# Antibody substitutions against ribosomal protein eL20

The target is large ribosomal subunit protein eL20: MKAYRASGTFRSGKRDQPFTLDLVAEDDTDAENRVFSNFGSRHGTPRRFVRIESLETINPSKSTAPVVVAHFRGSATSEEE

The starting antibody Fv, numbered sequentially along each chain: VH: QVQLVQSGAEVKKPGSSVKVSCKASGGPIPFRNASWVRQAPGQGLEWMGWIGFHIGEPNYAQKFQGRVIITADESSNTAYMELNSLKSEDTAVYYCAKLLLIIWLDGGVKKKELKIIWGQGTMVTVSS VL: DIVLTQTPLSLPVSLGDQASISCRSSQSLLHSKGSTYFHWYLQKPGQSPKLLIYKVSNRSSGVPDRFSGSGSGTDFTLKISRVEAEDLGVYFCSQFGRGPSSTFGAGTKLELK

Here is the predicted structure of the unmutated complex.
Amino acid sequence: MKAYRASGTFRSGKRDQPFTLDLVAEDDTDAENRVFSNFGSRHGTPRRFVRIESLETINPSKSTAPVVVAHFRGSATSEEE
Amino acid sequence: QVQLVQSGAEVKKPGSSVKVSCKASGGPIPFRNASWVRQAPGQGLEWMGWIGFHIGEPNYAQKFQGRVIITADESSNTAYMELNSLKSEDTAVYYCAKLLLIIWLDGGVKKKELKIIWGQGTMVTVSS
Amino acid sequence: DIVLTQTPLSLPVSLGDQASISCRSSQSLLHSKGSTYFHWYLQKPGQSPKLLIYKVSNRSSGVPDRFSGSGSGTDFTLKISRVEAEDLGVYFCSQFGRGPSSTFGAGTKLELK
């Protein structure tokens, strides 16, 4: 599992809005699929209106996103809490 | 719309150094990578090196190893290329470029498009 | 380093002609994951290069369908089915593989006879 940072635009009404999203995925294909699913469920945006314009692996320590923090730090500390 | 704006033309003496800047603006997407390419008058394109901003370590063409320094400042969306120990054959237009991979769904099918955005170029003239 | 050899270096044409430009790589560009990072650019006088064809055969947005790219491994071809005045300029092939480096061919000048 790797940390990814995705950026791009999504349609909100008649306007395109920017996004940046940190997520956990196994590979590039999985990361792409998770980005599209995120917008369908969270923003109510049909997946066809989402454009990914950047997708990169990142150092997990450079993310404050709850899902990234929980995955990479939860694994390291889960037994002690 | 993303644009790459480079610093202005420079005239340099042999043995000196030049530092060219390349600033990304006009879009919501951070400047995540930069390539530097040069073109001597009447000649072809020559790749100099590349940096990924979050990776931090540049990769240089062998010809320029030891003379070129490519850096990036993510906070200012600016990439830099410094070329040292200039010679007359270093007279060229210097370009920065950014790769952009766009991914979307069309009828449920994933589509991908590569775009490359080029700066306007910076003329560097090395003459005695 | 990978060397790209373009032929011809100069291609005089009449408008409406079919044009063909070849590029040969010193090493196979076929990657283990099946991707081939081979591209074509057009540069007009006084302008930055513009991406024309990426990954062998994909036309960049806004590129007319009279442009086609083909090839595999070490041999790649750009074809223009009917040359128009806006197609004149210098064409470059390029490789950008999984390694740290990229290279360009020397260029092919497409010019009127």

All structures and outcomes here come from a prediction model, and real binding may differ.

## Mutant 1

Q: What do heavy His54→Asn, heavy Ile103→Tyr and light Gly99→Ile do?

A: The mutant ranks far worse. In CDR-H3, Ile103 lies against target Glu32, Phe36 and Ile52, pairing backbones with Ile52, while His54 (CDR-H2) and Gly99 (CDR-L3) contribute little contact. The mutant has no reliable placement, leaving the cause open.

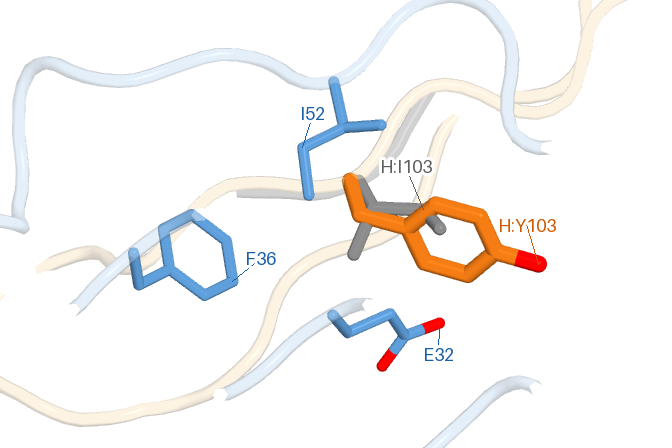
Heavy Ile103→Tyr beside target Glu32, Phe36 and Ile52, with the old side chain gray, the new orange and the target's residues blue. These views use one predicted model apiece and draw its polar contacts as dashes; only those that persist from model to model count as bonds in the text.

## Mutant 2

Q: How do heavy Arg32→Tyr, Leu100→Val and Leu101→Ile compare?

A: Predicted affinity holds level. Tyr32, in CDR-H1, gives up arginine's hydrogen bond to target Ser7 but also removes a positive charge near target Arg5, effects that may cancel. The two CDR-H3 positions still only graze the target.

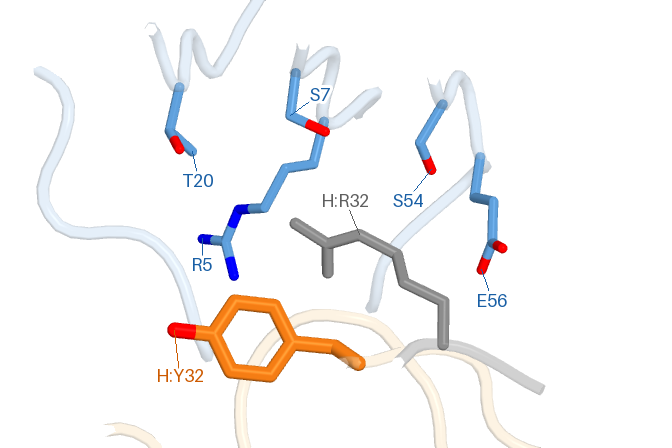
Heavy Arg32→Tyr near target Arg5, Ser7 and Glu56.

## Mutant 3

Q: What follows from heavy Pro28→Val, His54→Phe and Leu105→Asp?

A: The calculation disfavors them and settles on no clear pose. Pro28 (CDR-H1) had rested on target Pro18, and Leu105 (CDR-H3) on target Phe36 and Arg47. Aspartate may be a poor neighbor for that aromatic ring.

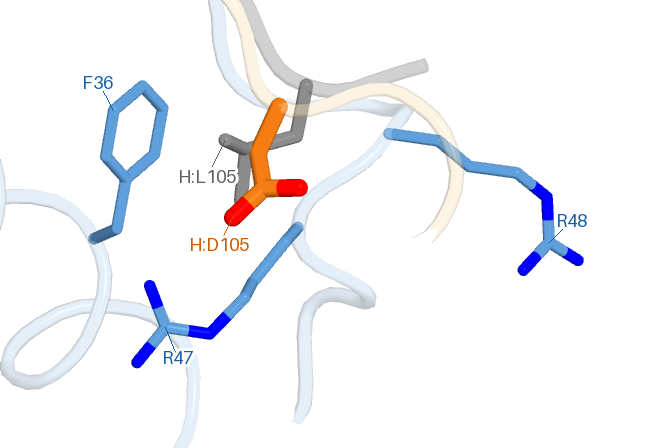
Heavy Leu105→Asp by target Phe36 and Arg47.

## Mutant 4

Q: What about heavy Leu101→Phe with Leu105→Ser?

A: Predicted affinity falls sharply, and the pose is uncertain. Serine is probably too small to cover target Phe36 as Leu105 does, though the added bulk at 101 could also matter.

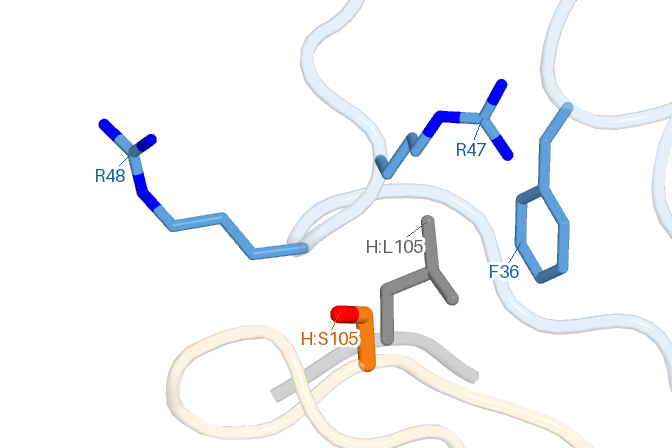
Heavy Leu105→Ser by target Phe36 and Arg47.

## Mutant 5

Q: How do heavy Arg32→Asn, His54→Asn and Ile103→Tyr fare?

A: They rank far worse, with no dependable pose. The last two also appear in mutant 1, but neither is tested alone, so the shared result cannot be assigned to either.

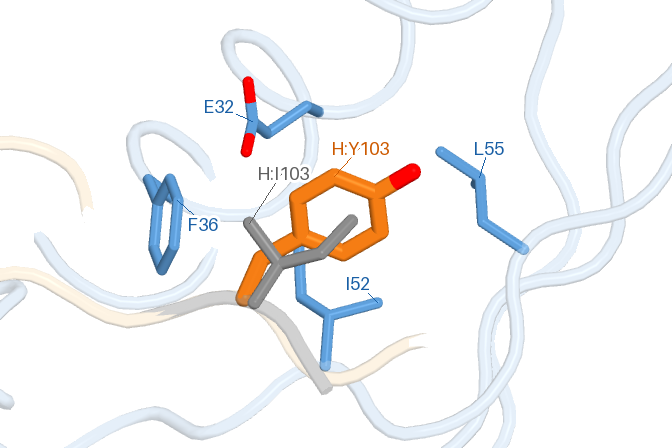
Heavy Ile103→Tyr among target Glu32, Phe36, Ile52 and Leu55.

## Mutant 6

Q: What happens with heavy Ile103→Gln and Lys110→Arg, both in CDR-H3?

A: The pair is strongly disfavored and cannot be placed reliably. Lys110 had formed a salt bridge with target Glu32 and a hydrogen bond with target Asn33. Arginine keeps the charge but changes its geometry, while glutamine brings an amide to a largely nonpolar patch.

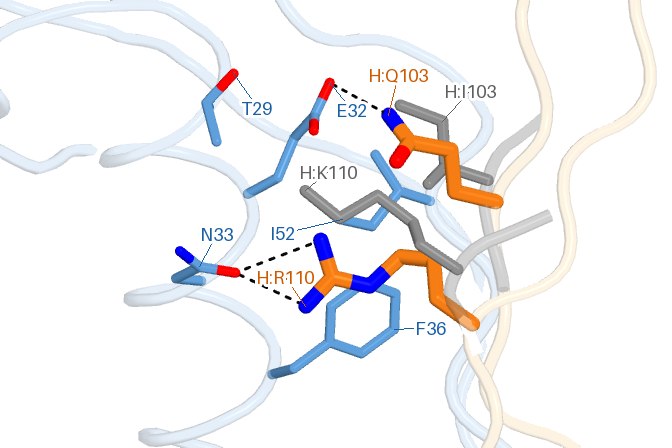
Heavy Ile103→Gln and Lys110→Arg near target Glu32, Asn33 and Phe36.

## Mutant 7

Q: What is the effect of heavy Leu100→Asn and Ile103→Thr?

A: This mutant ranks better and becomes the current lead. Thr103, branched like isoleucine, touches less of the target but keeps its Phe36 contact and Ile52 backbone bond. Asn100 makes only glancing contact. New hydrogen bonds elsewhere may explain the gain: heavy Asn33 to target Glu56, and heavy Lys110 to the target's Thr29 backbone.

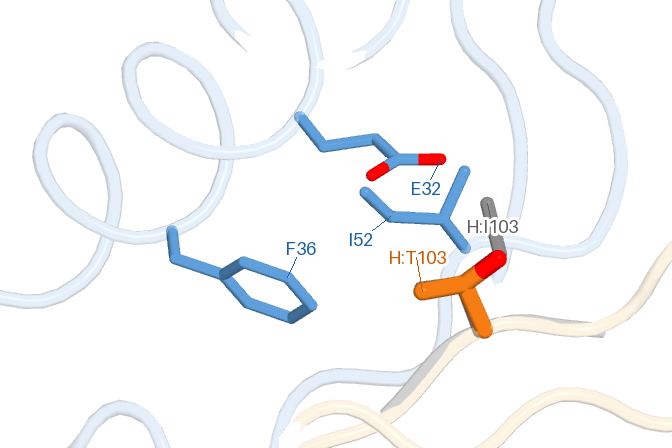
Heavy Ile103→Thr beside target Glu32, Phe36 and Ile52.

## Mutant 8

Q: How do heavy Asn33→Tyr, heavy Thr103→Tyr and light Arg98→Gln perform?

A: Predicted affinity drops steeply, and no trustworthy pose emerges. Tyrosine in CDR-H1 may be unable to reproduce Asn33's hydrogen bond to target Glu56. Light Arg98, in CDR-L3, had no lasting contact to lose.

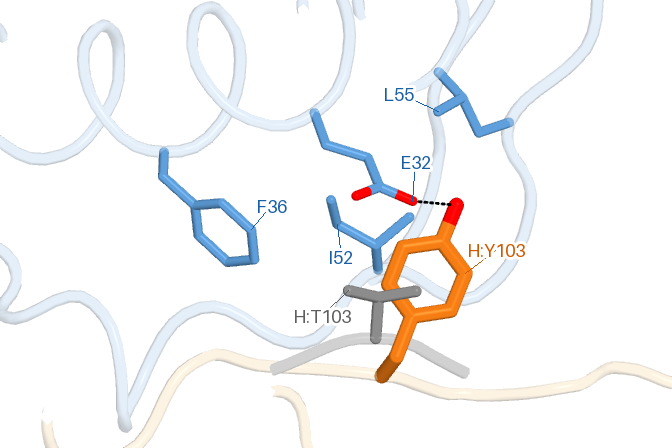
Heavy Thr103→Tyr among target Glu32, Phe36, Ile52 and Leu55.

## Mutant 9

Q: What comes of heavy His54→Asn and Leu105→Tyr?

A: The ranking is about unchanged, so the current lead stays. Tyr105 preserves the packing on target Phe36 and Arg47 and adds a hydrogen bond to Arg47. Asn54 still meets target Ile58 but lacks the bonds His54 makes in the lead to target Arg5 and the Asn59 backbone, perhaps offsetting that gain.

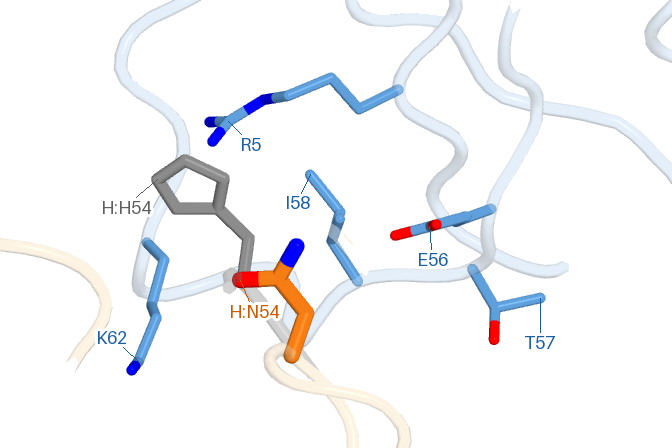
Heavy His54→Asn near target Arg5 and Ile58.

## Mutant 10

Q: Where do heavy Ile29→Val, Pro30→Asp and Ile102→Asn leave the design?

A: It ranks far worse. In CDR-H1, the shorter Val29 loses touch with target Gly8 and Pro18, and Asp30 puts a negative charge near target Glu56, which probably repels it. In CDR-H3, Asn102 lies against target Glu53 as isoleucine did.

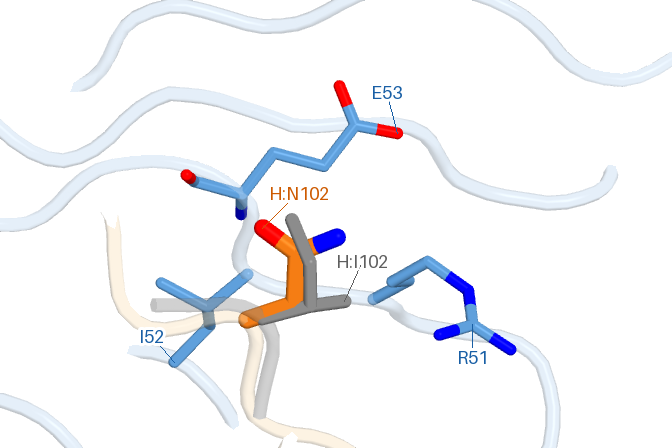
Heavy Ile102→Asn beside target Arg51, Ile52 and Glu53.

## Mutant 11

Q: What do heavy Asn33→Tyr, Leu101→Pro and Ile102→Lys produce?

A: The calculation strongly disfavors them and gives no convincing pose. Asn33, the partner of target Glu56, is replaced again, and proline may distort CDR-H3 near its backbone pairing with target Ile52.

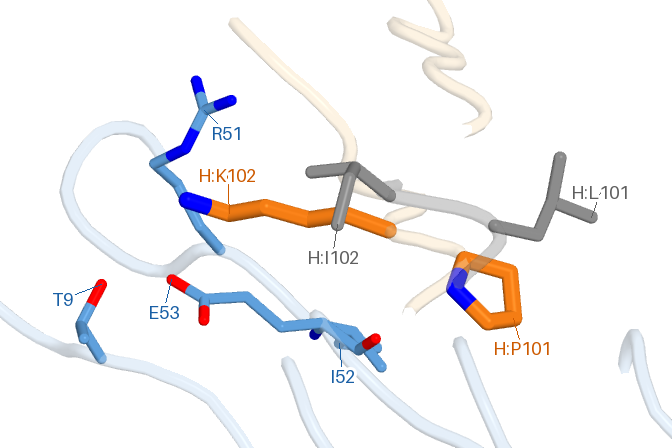
Heavy Leu101→Pro and Ile102→Lys, laid onto the earlier design's pose, near target Arg51, Ile52 and Glu53.

## Mutant 12

Q: How about heavy Asn33→Ser, Gly52→Ala and Leu101→Lys?

A: Predicted affinity falls. Ser33 loses the hydrogen bond to target Glu56, perhaps for lack of reach. In CDR-H2, Ala52 makes no stable contact and heavy His54 comes off target Ile58. Lys101 merely skims the target's strand around Glu53.

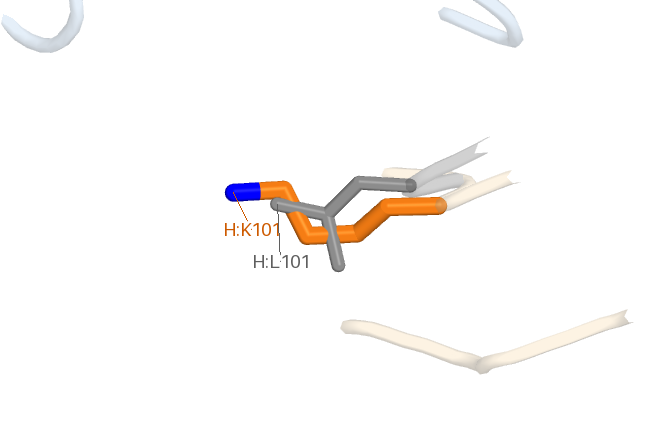
Heavy Leu101→Lys, with no target residue close enough to draw.

## Mutant 13

Q: What results from heavy His54→Asn, Gly56→Asp and Leu105→Tyr?

A: Predicted affinity rises, and all three enter the current lead. Only Asp56 separates this from mutant 9, so it makes the difference in this setting. It hydrogen-bonds to target Asn59 and may steady CDR-H2, since Asn54 now bonds to target Arg5 and the Asn59 backbone. Tyr105 again bonds to target Arg47.

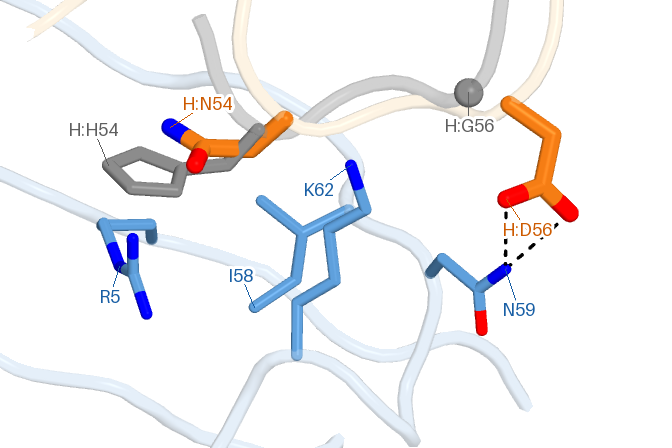
Heavy His54→Asn and Gly56→Asp near target Arg5, Ile58 and Asn59.

## Mutant 14

Q: What changes with heavy Asn54→Tyr, heavy Tyr105→Phe and light Arg98→Gln?

A: The mutant ranks worse, plausibly because each substitution removes a polar link. Tyr54 reaches target Lys62 but drops the bond to target Arg5. Phe105 lacks the hydroxyl for target Arg47. Gln98 loses the salt bridge that light Arg98 makes with target Asp28 in the lead.

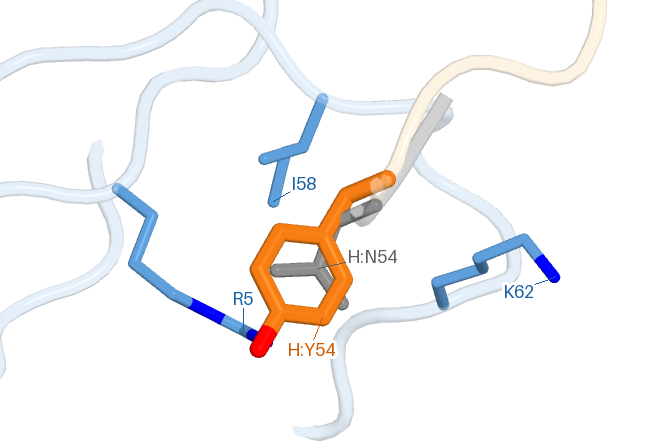
Heavy Asn54→Tyr near target Arg5, Ile58 and Lys62.

## Mutant 15

Q: How does the model rate heavy Arg32→Trp with Asn54→Ile?

A: It disfavors the pair. Trp32 loses the bond to target Ser7, and nonpolar Ile54 loses those to target Arg5 and Asn59. Heavy Asp56 also lets go of target Asn59, suggesting that these CDR-H2 contacts support each other.

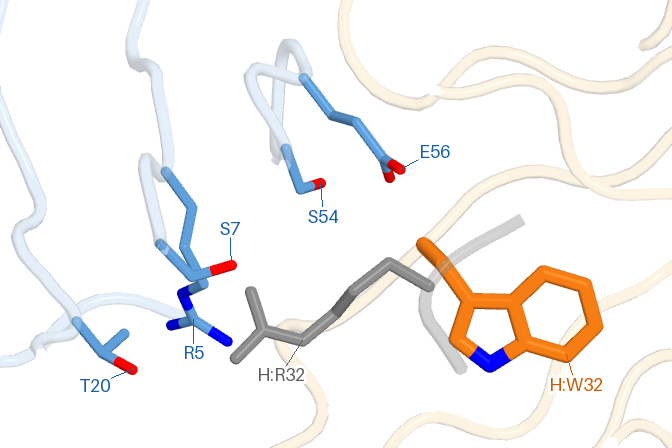
Heavy Arg32→Trp near target Arg5, Ser7 and Glu56.

## Mutant 16

Q: What do heavy Arg32→Gln, heavy Thr103→Ile and light Arg98→Ser yield?

A: Predicted affinity barely moves, and the current lead remains. Ile103 regains packing on target Glu32 and Ile52. That may balance losing the bonds from heavy Arg32 to target Ser7 and from light Arg98 to target Asp28.

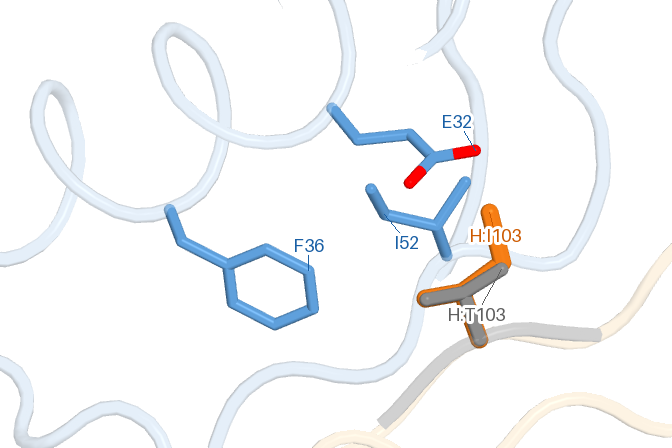
Heavy Thr103→Ile beside target Glu32, Phe36 and Ile52.

## Mutant 17

Q: What is the result of heavy Ile55→Leu, Leu101→Lys and Thr103→Tyr?

A: The calculation favors this mutant, which becomes the current lead. Leu55, in CDR-H2, settles against target Thr57 and Ile58, and Lys101 forms a salt bridge with target Asp28. Tyr103 spans target Glu32, Phe36, Ile52 and Leu55 while keeping the backbone bond. Heavy Lys112 loses its salt bridge to target Glu32. Tyr103 and Lys101 both appeared in disfavored mutants, so their value seems to depend on the surrounding residues.

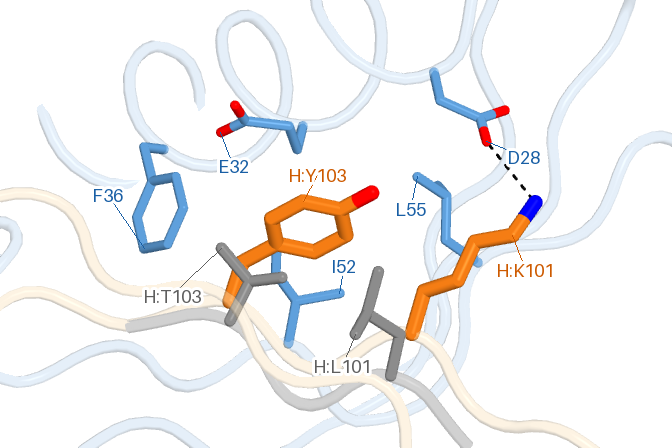
Heavy Thr103→Tyr and Leu101→Lys near target Asp28, Glu32, Phe36, Ile52 and Leu55.

## The final design

Mutant 17 is the overall best, ranking far better than the start, with a confidently predicted interface. It carries heavy Asn54, Leu55, Asp56, Asn100, Lys101, Tyr103 and Tyr105.

Its sequence: VH: QVQLVQSGAEVKKPGSSVKVSCKASGGPIPFRNASWVRQAPGQGLEWMGWIGFNLDEPNYAQKFQGRVIITADESSNTAYMELNSLKSEDTAVYYCAKLNKIYWYDGGVKKKELKIIWGQGTMVTVSS VL: DIVLTQTPLSLPVSLGDQASISCRSSQSLLHSKGSTYFHWYLQKPGQSPKLLIYKVSNRSSGVPDRFSGSGSGTDFTLKISRVEAEDLGVYFCSQFGRGPSSTFGAGTKLELK

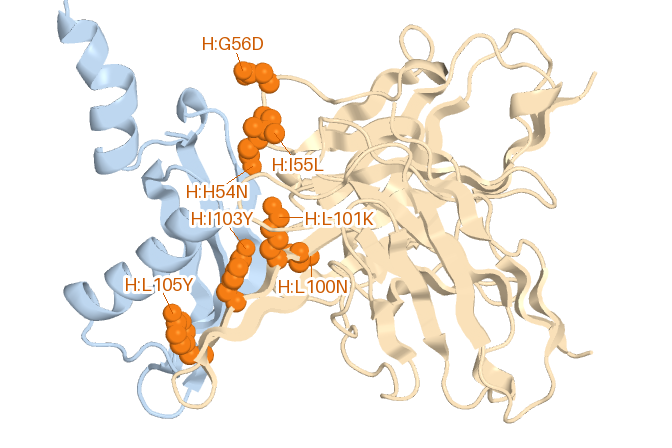
The final complex, with the target pale blue, the antibody pale orange and side chains that differ from the start as orange spheres.

## What the target wants

The predictions favor a CDR-H3 that pairs its backbone with target Ile52 and covers target Phe36. Heavy 103 accepts threonine, isoleucine or, in the final setting, tyrosine. Heavy 105 suits a large side chain, with tyrosine also bonding to target Arg47. Lysines at heavy 101 and 110 and light 33 complement target Asp28, Glu32 and Asp27, respectively.

Along the target's Glu56 to Asn59 stretch, the model favors compact hydrogen-bonding residues, heavy Asn33, Asn54 and Asp56, with heavy Leu55 supplying nonpolar packing. Heavy Arg32 appears more replaceable.

Judging from combined substitutions, the things to avoid are replacing heavy Asn33, small polar residues at heavy 105, large hydrophobic residues at heavy 54, proline at heavy 101 and negative charge at heavy 30, near target Glu56.